How does a binder grip a site where greasy side chains lie among polar groups and acidic residues? That is the problem posed by this target, a HicB-like antitoxin domain-containing protein from Cyanobacteriota. Its site spans helices, strands and loops, and a partner has to cover the nonpolar surface without leaving buried polar groups unpaired.

The target sequence, which may be one domain of the protein: MNYRYSLLIQWSEEDKLYLVTLPEFAQLAMQPCSYGHSYEEAIANAQEAIAGYLEYCQEEGLTPPSPSSVAA

The starting binder, a 118-residue nanobody (VHH): DVQLVESGGGLVQPGGSLRLSCVASGFTFSDYHMGWVRQAPGKGLEWVSEIWEIGVTFYADSVKGRFAISRDNAKNTLYLQMNRLKPEDTAVYYCARGEKYFFLMKYAGQGTQVTVSS

Modelled complex:
């Protein structure tokens, strides 16, 4: 699935892993929301989290957040 | 069936401490993110804290440094240590189960009342 949501992946020295933040979903759920032990794993887990949040929105009748645009 | 049973609430004075417990059953406790949400009188739900299955913890800014979340996977129990309690901490506190990649209040207990009053 090719999502258009933003991903922020940051190293956590305290936890020794990469934390995933999904900024468009911050009103729905707390961020960071997931993690990975590599960039690749963090990206994969981010996509799984996006799928889970979208499924939740559909089940609850909520409008999902719109992806952010970088165009001025 | 997923069951979450909260306990440990009560009436305390400002500056006091309480420890909340949540006993879980009906699922493999160690596989899930767990967390605490609260509802103050006349207000909506407010996320308080969560702990991931791997032990990573997060706190709302309003409680950071005062509350400590922990879990005991052998006892299927989630804890919230609440120190330096303030009147604005007055709420019903709910234990909630999340998923591996996100936390949503889909499964929650009946709650335990915390009242902070002088």
């Amino acid at each position: 699935m090719n999502y258009r949501y933003s991903l922020l992946i940051q190293w956590s020295e305290e936890d020794k892993l990469y934390l995933v933040t999904l900024p468009e979903f911050a009103q729905l759920a707390m961020q960071p929301c997931s993690y990975g032990h590599s960039y690749e794993e963090a990206i994969a887990n981010a996509q799984e989290a996006i799928a889970g949040y979208l499924e939740y929105c559909q089940e609850e009748g909520l409008t999902p957040p719109s992806p952010s645009s970088v165009a001025a | 069936d997923v069951q979450l049973v909260e306990s440990g609430g009560g009436l305390v004075q400002p500056g006091g401490s309480l420890r909340l417990s949540c006993v879980a059953s009906g699922f493999t406790f160690s596989d899930y993110h767990m967390g605490w949400v609260r509802q103050a009188p006349g207000k909506g739900l407010e996320w308080v804290s969560e702990i991931w299955e791997i032990g990573v913890t997060f706190y709302a800014d309003s409680v950071k440094g005062r509350f400590a979340i922990s879990r005991d996977n052998a006892k299927n129990t989630l804890y919230l240590q609440m120190n330096r309690l303030k009147p604005e901490d007055t709420a019903v506190y709910y234990c909630a189960r999340g998923e591996k990649y996100f936390f949503l209040m889909k499964y929650a207990g009946q709650g335990t009342q915390v009242t902070v009053s002088s």

Every structure and outcome here comes from a computer model of the interface, and none has been measured in a laboratory. Residues are numbered sequentially along each chain, not by an antibody scheme. Changes are always in the binder, and target residues are always marked as such.

What happens with E to W at position 53 and Y to H at position 101?

Prediction: The candidate underperforms the starting design in silico. In the second binding loop, W53 keeps the glutamate's hydrogen bond to target Y35. In the third, Y101 lies against target N45, E48 and A49, whereas H101 leaves target A49 and hydrogen-bonds to target E48 and, through backbone, target S34. Extra hydrogen bonds do not ensure a gain, and neither change is kept.

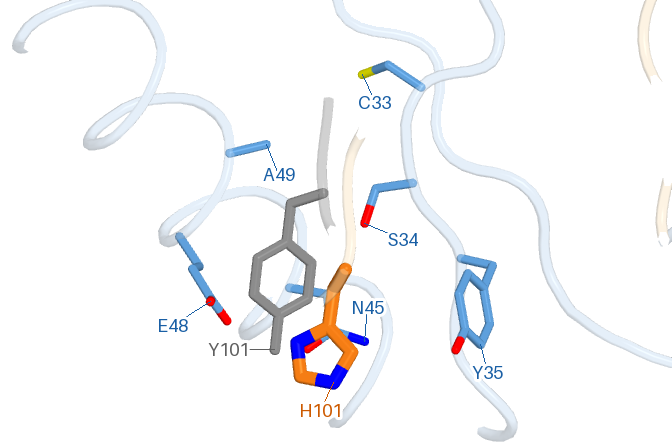
Y to H at position 101 near target S34, N45, E48 and A49, with the old side chain gray, the new one orange and target residues blue. In every panel, a dashed line is a polar contact in that particular model; only those that persist from model to model count as bonds in the text.

What does W to L at position 52 do?

Prediction: This candidate is predicted to bind worse than the start. W52 spreads across target L19, P32, C33, S34 and Y35, mostly strand residues. Leucine reaches only target Y35, which suggests it covers too little of this surface.

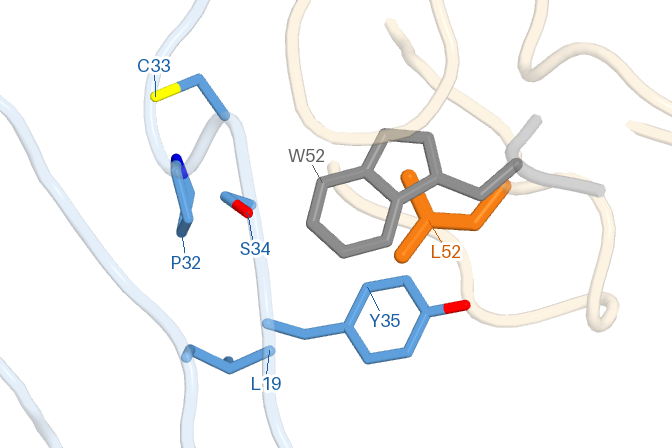
W to L at position 52, with target L19, P32, C33, S34 and Y35.

And W to F at position 52?

Prediction: The modelled interface improves, and this becomes the best design so far. Phenylalanine gives up target L19 and P32 but still rests on target C33, S34 and Y35. Lost contacts alone cannot explain a gain, though a smaller flat ring may settle more comfortably against the strand.

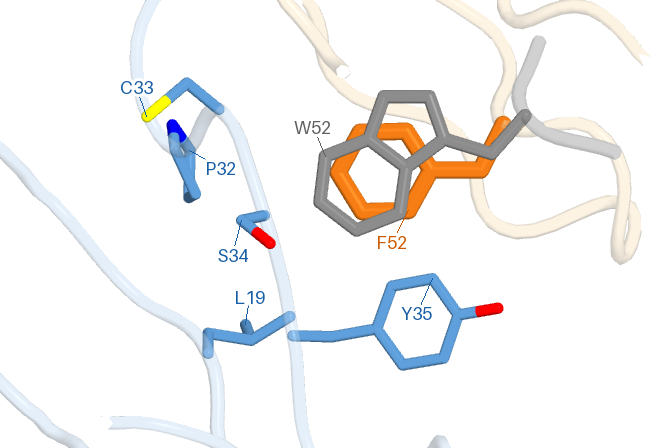
W to F at position 52, beside target L19 and P32 through Y35.

With F52 carried forward, how does E to W at position 53 fare?

Prediction: There is a large predicted loss. E53 hydrogen-bonds to target Y35, but the model cannot place the tryptophan variant reliably, so its contacts are unknown. A bulky ring may be a poor substitute for a carboxylate here.

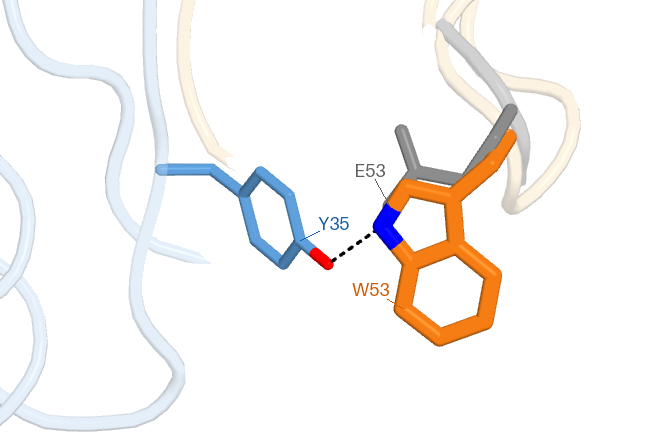
E to W at position 53, with target Y35.

What comes of V to H at position 56 together with K to Y at position 100?

Prediction: The modelled interface deteriorates sharply. V56 touches target D15, and H56 adds a hydrogen bond to it and contact with target L17. Y100 meets target G52, where the lysine has no consistent partner. However, binder F52 comes off target C33 and S34, and binder F102 off target G52, so the new contacts may displace more useful ones.

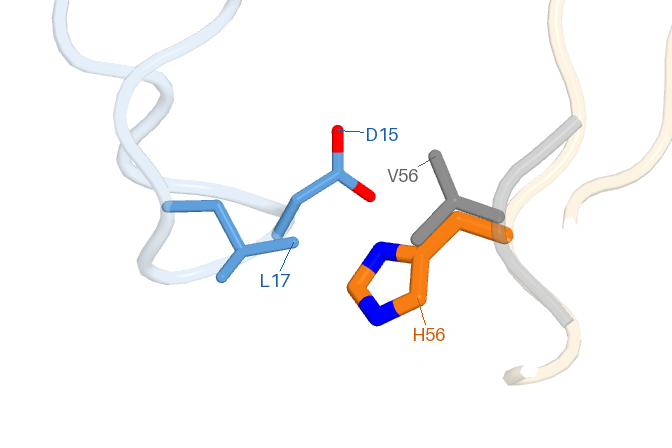
V to H at position 56, with target D15 and L17.

What if the charge is reversed, with E to R at position 53?

Prediction: The predicted effect is negative. Arginine only grazes target Y35, and the glutamate's hydrogen bond is gone. Binder Y101 gains contact with target N45, and binder L104 with target L28, but these apparently do not compensate.

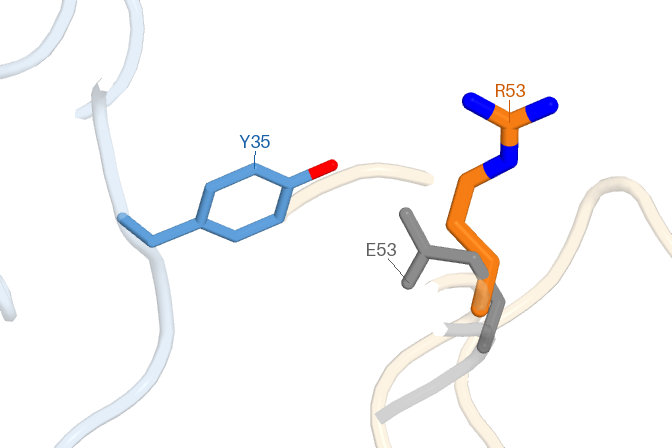
E to R at position 53, next to target Y35.

How about E to Q at position 53 with F to R at position 58?

Prediction: The pair underperforms the best design so far in silico. Glutamine preserves the hydrogen bond to target Y35 and also leans on it. F58 covers target L19 and P32, while R58 retains only the proline. The cost could lie in uncovering the leucine, in removing the negative charge, or in both.

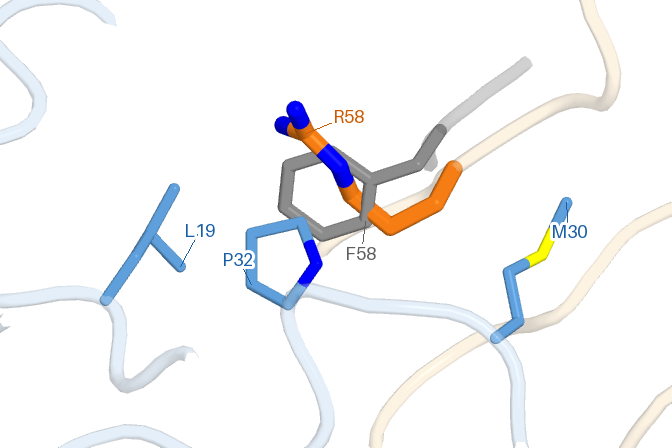
F to R at position 58, with target L19, M30 and P32.

What is the effect of F to I at position 52?

Prediction: The candidate is predicted to bind far worse. Isoleucine holds on to target Y35 but loses target C33 and S34. It is hydrophobic too, so the likely difference is shape: a short branched chain cannot lie along the strand as a ring can.

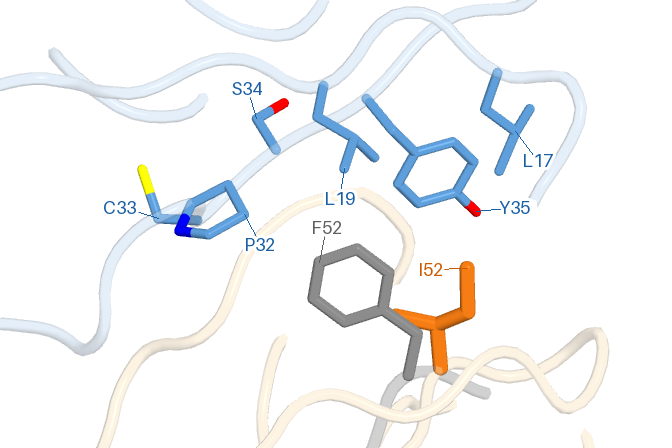
F to I at position 52, near target C33, S34 and Y35.

What follows from F to L at position 52 plus Y to F at position 101?

Prediction: The predicted effect is strongly negative. Y101 touches target Y35 in the best design so far, and F101 extends this to target S34, N45, E48 and A49. Meanwhile, L52 drops target C33 and S34, and binder E50 leaves target M30. The earlier results make leucine the likelier cause, although this pair cannot separate the two.

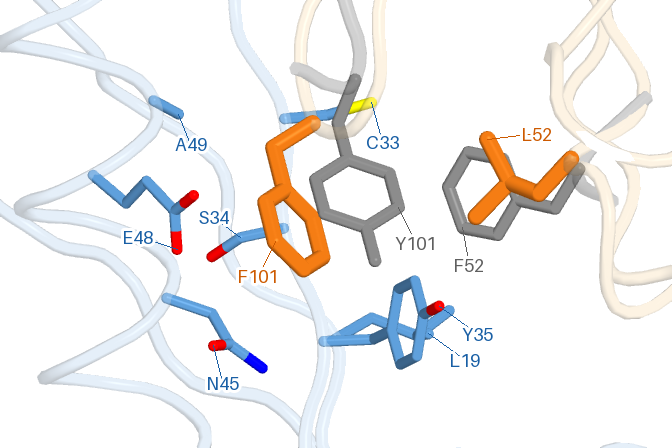
Y to F at position 101 and F to L at position 52, with target C33, S34, Y35, N45, E48 and A49.

How does V to H at position 56 do by itself?

Prediction: It gives a large predicted loss. Histidine keeps valine's contact with target D15 and adds a hydrogen bond, while binder W47 gains one to the backbone of target L28. These contacts do not explain the result, but H56 is evidently unfavorable in the model even without Y100.

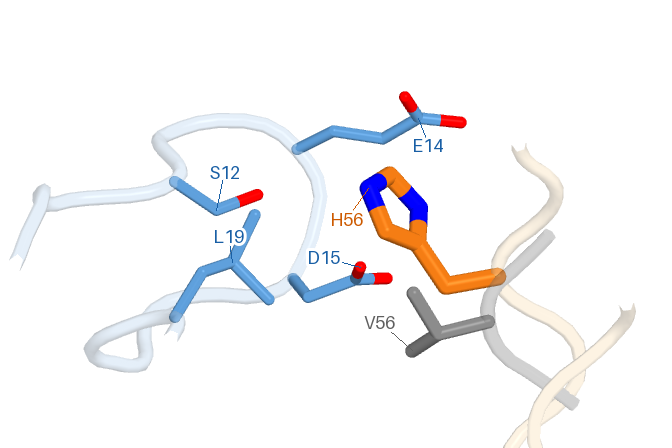
V to H at position 56, with target S12, E14, D15 and L19.

What about L to F at position 104 with M to I at position 105?

Prediction: The candidate outperforms the best design so far in silico, and both changes are carried forward. L104 touches only target Y56, whereas F104 also reaches target A29 and Y53, plausibly because a ring suits this tyrosine-lined helical surface. Position 105 just brushes target Y56 either way. Binder H33 gains a hydrogen bond to the backbone of target C33, and binder E99 replaces F102 against target G52. The contacts point to F104, but the pair does not isolate it.

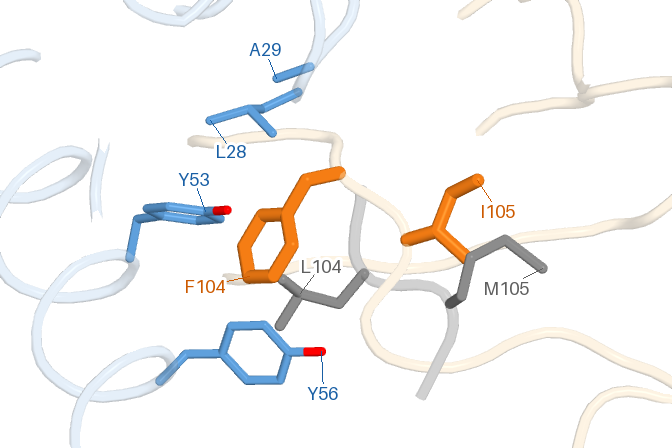
L to F at position 104 and M to I at position 105, with target L28, A29, Y53 and Y56.

In this new setting, what does F to W at position 52 do?

Prediction: The modelled interface deteriorates greatly. Tryptophan again adds target L19 and P32, but its neighbors pay: binder F58 loses target L19, binder W47 loses target L28, and binder H33 loses its hydrogen bond. The larger ring seems to crowd the residues around it.

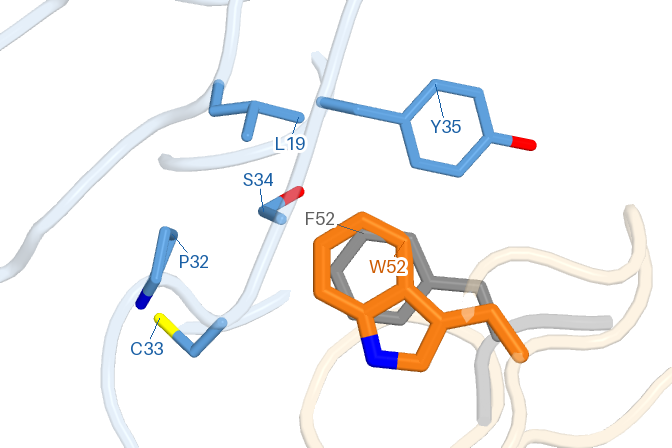
F to W at position 52, with target L19, P32, C33, S34 and Y35.

What happens with H to M at position 33 and F to W at position 103?

Prediction: The pair is predicted to bind worse. M33 finds no lasting partner, where histidine bonds to the backbone of target C33. W103 trades a backbone-to-backbone hydrogen bond with target M30 for contact with target A29, C33, A49 and Y53. Binder F52 loses target C33 and binder F104 loses target A29, so the tryptophan may compete for surface that is already covered.

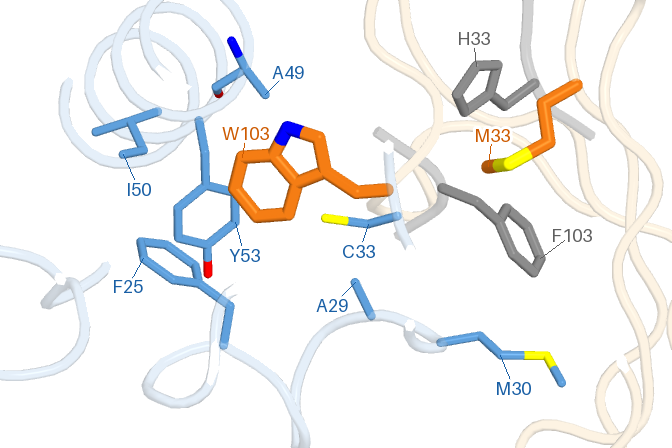
F to W at position 103 and H to M at position 33, with target A29, M30, C33, A49 and Y53.

How does F to L at position 52 fare alone?

Prediction: It underperforms by a wide margin in silico. Leucine keeps target Y35 but not target C33 or S34. Binder E53 also stops resting on target Y35, and binder E99 on target G52. The loss therefore needs no accompanying change at position 101.

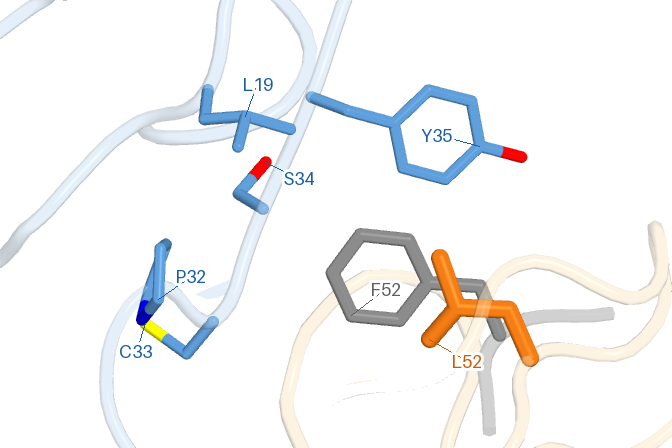
F to L at position 52, beside target L19 and P32 through Y35.

What results from F to L at position 104 with K to Y at position 106?

Prediction: The result is a predicted loss. L104 stays on target Y53 and Y56 but exchanges target A29 for target L28, while Y106 lies against target Y56 as the lysine does. Binder H33 and F103 lose their hydrogen bonds to the target backbone, hinting at a shifted fit that either change could cause.

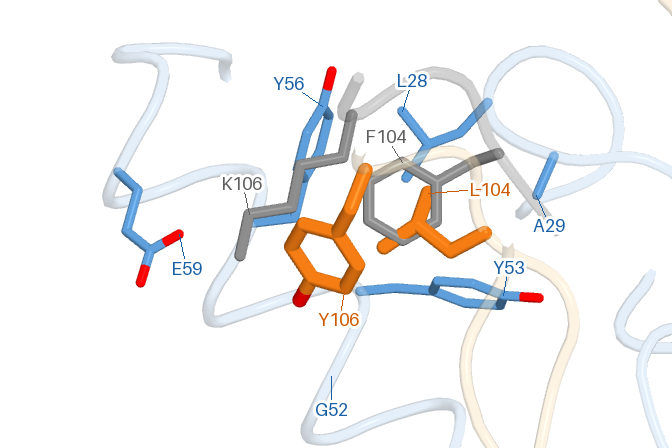
F to L at position 104 and K to Y at position 106, with target L28, A29, Y53, Y56 and E59.

And I to T at position 54?

Prediction: The predicted effect is negative. Threonine replaces isoleucine's nonpolar contact with target Y35 by a hydrogen bond. Binder E53 then loses both its bond and its packing with that tyrosine, and binder H33 loses its bond to target C33. The new hydroxyl may simply take the glutamate's partner away.

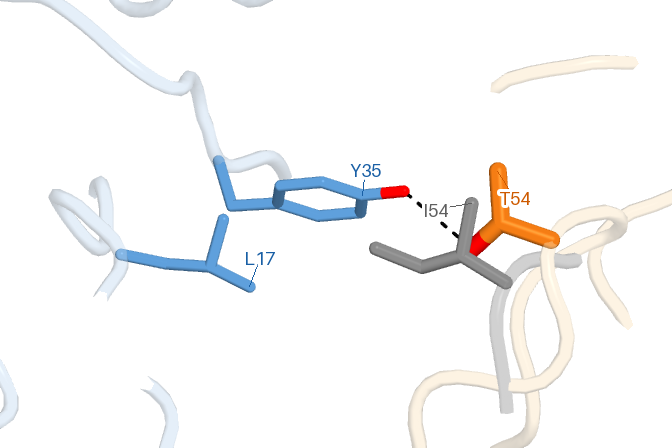
I to T at position 54, with target L17 and Y35.

What does Y to R at position 101 bring?

Prediction: It brings a predicted gain, and R101 joins the best design so far. Y101 sits against target E48, whereas arginine only skims target C33, Y35, N45 and A49. Binder H33 and F103 also lose their hydrogen bonds to the target backbone, so the contacts do not account for the gain. A positive charge may suit this acidic target, but no salt bridge from R101 appears.

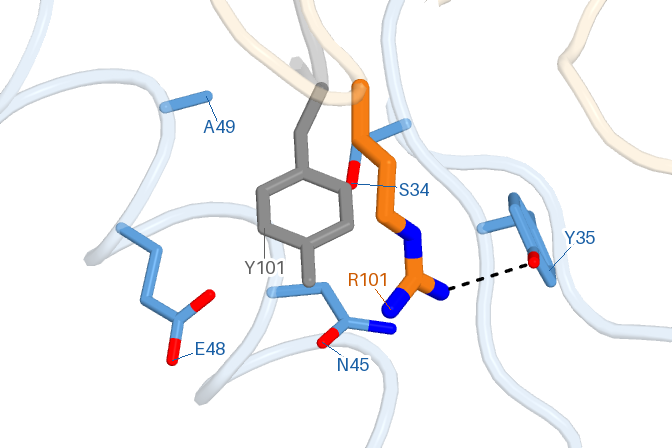
Y to R at position 101, with target S34, Y35, N45, E48 and A49.

With R101 in place, what is the effect of F to L at position 104 alone?

Prediction: The candidate is predicted to bind much worse. Leucine keeps target Y53 and Y56 but loses target A29. Binder F102 moves off target A29 and C33 toward target E48, and binder K106 leaves target Y56. This isolates the value of F104, whose ring may help seat the whole loop.

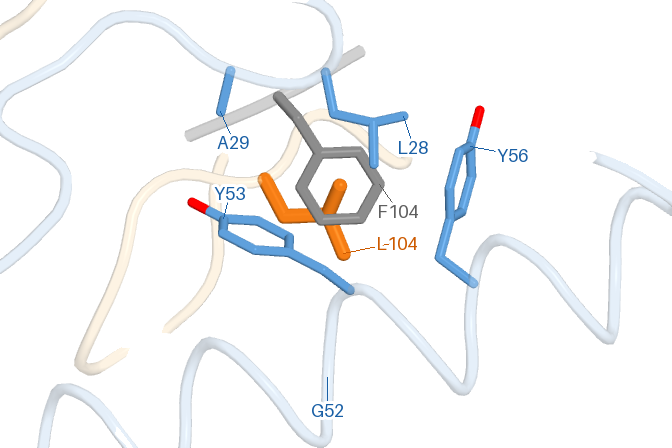
F to L at position 104, with target L28, A29, G52, Y53 and Y56.

What about F to L at position 52 with K to R at position 106?

Prediction: The modelled interface deteriorates severely. R106 keeps the lysine's contact with target Y56 and adds a salt bridge to target E59, but L52 again lets go of target C33 and S34. Any benefit from the charge pair appears too small to offset the missing ring.

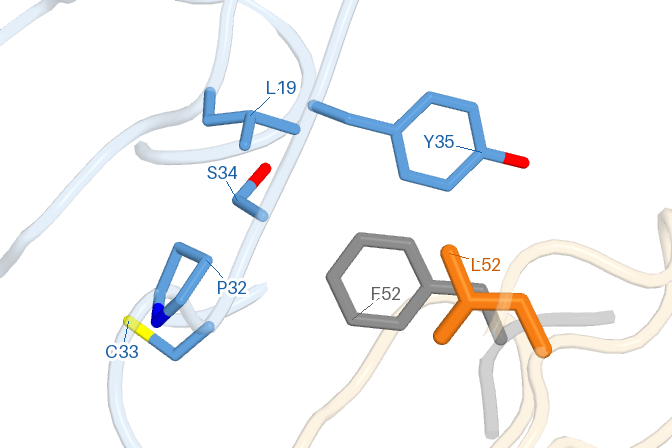
F to L at position 52, with target L19, P32, C33, S34 and Y35.

The best design overall carries W to F at position 52, Y to R at position 101, L to F at position 104 and M to I at position 105. It far outperforms the start in silico, and its interface is modelled with confidence.

Its sequence: DVQLVESGGGLVQPGGSLRLSCVASGFTFSDYHMGWVRQAPGKGLEWVSEIFEIGVTFYADSVKGRFAISRDNAKNTLYLQMNRLKPEDTAVYYCARGEKRFFFIKYAGQGTQVTVSS

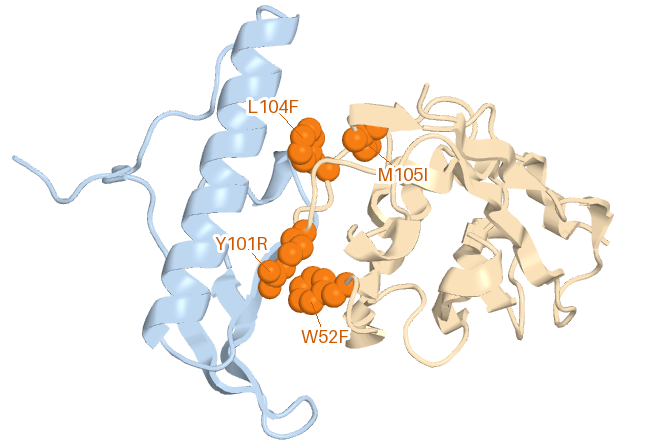
The whole final complex, with the target pale blue, the binder pale orange and the side chains that differ from the start as orange spheres.

So what does this target want from a binder?

The predictions favor well-fitted aromatic rings on two neighboring surfaces. On the strands, binder F52 covers target C33, S34 and Y35, with binder F58 on target L19 and P32. On the helical side, binder F104 meets target A29, Y53 and Y56. Binder F102 lies across target F25, A29, C33, A49 and Y53, and binder W47 on target L28 through M30, though neither is varied here.

Around these rings, the predictions favor a glutamate at position 53 to hydrogen-bond with target Y35, a nonpolar isoleucine at 54, and valine over histidine at 56. They also prefer arginine to tyrosine at 101, for reasons the contacts leave open. They disfavor leucine, isoleucine or the larger tryptophan at 52, leucine at 104, and new hydrogen bonds or extra bulk that come at the expense of a neighbor's contacts.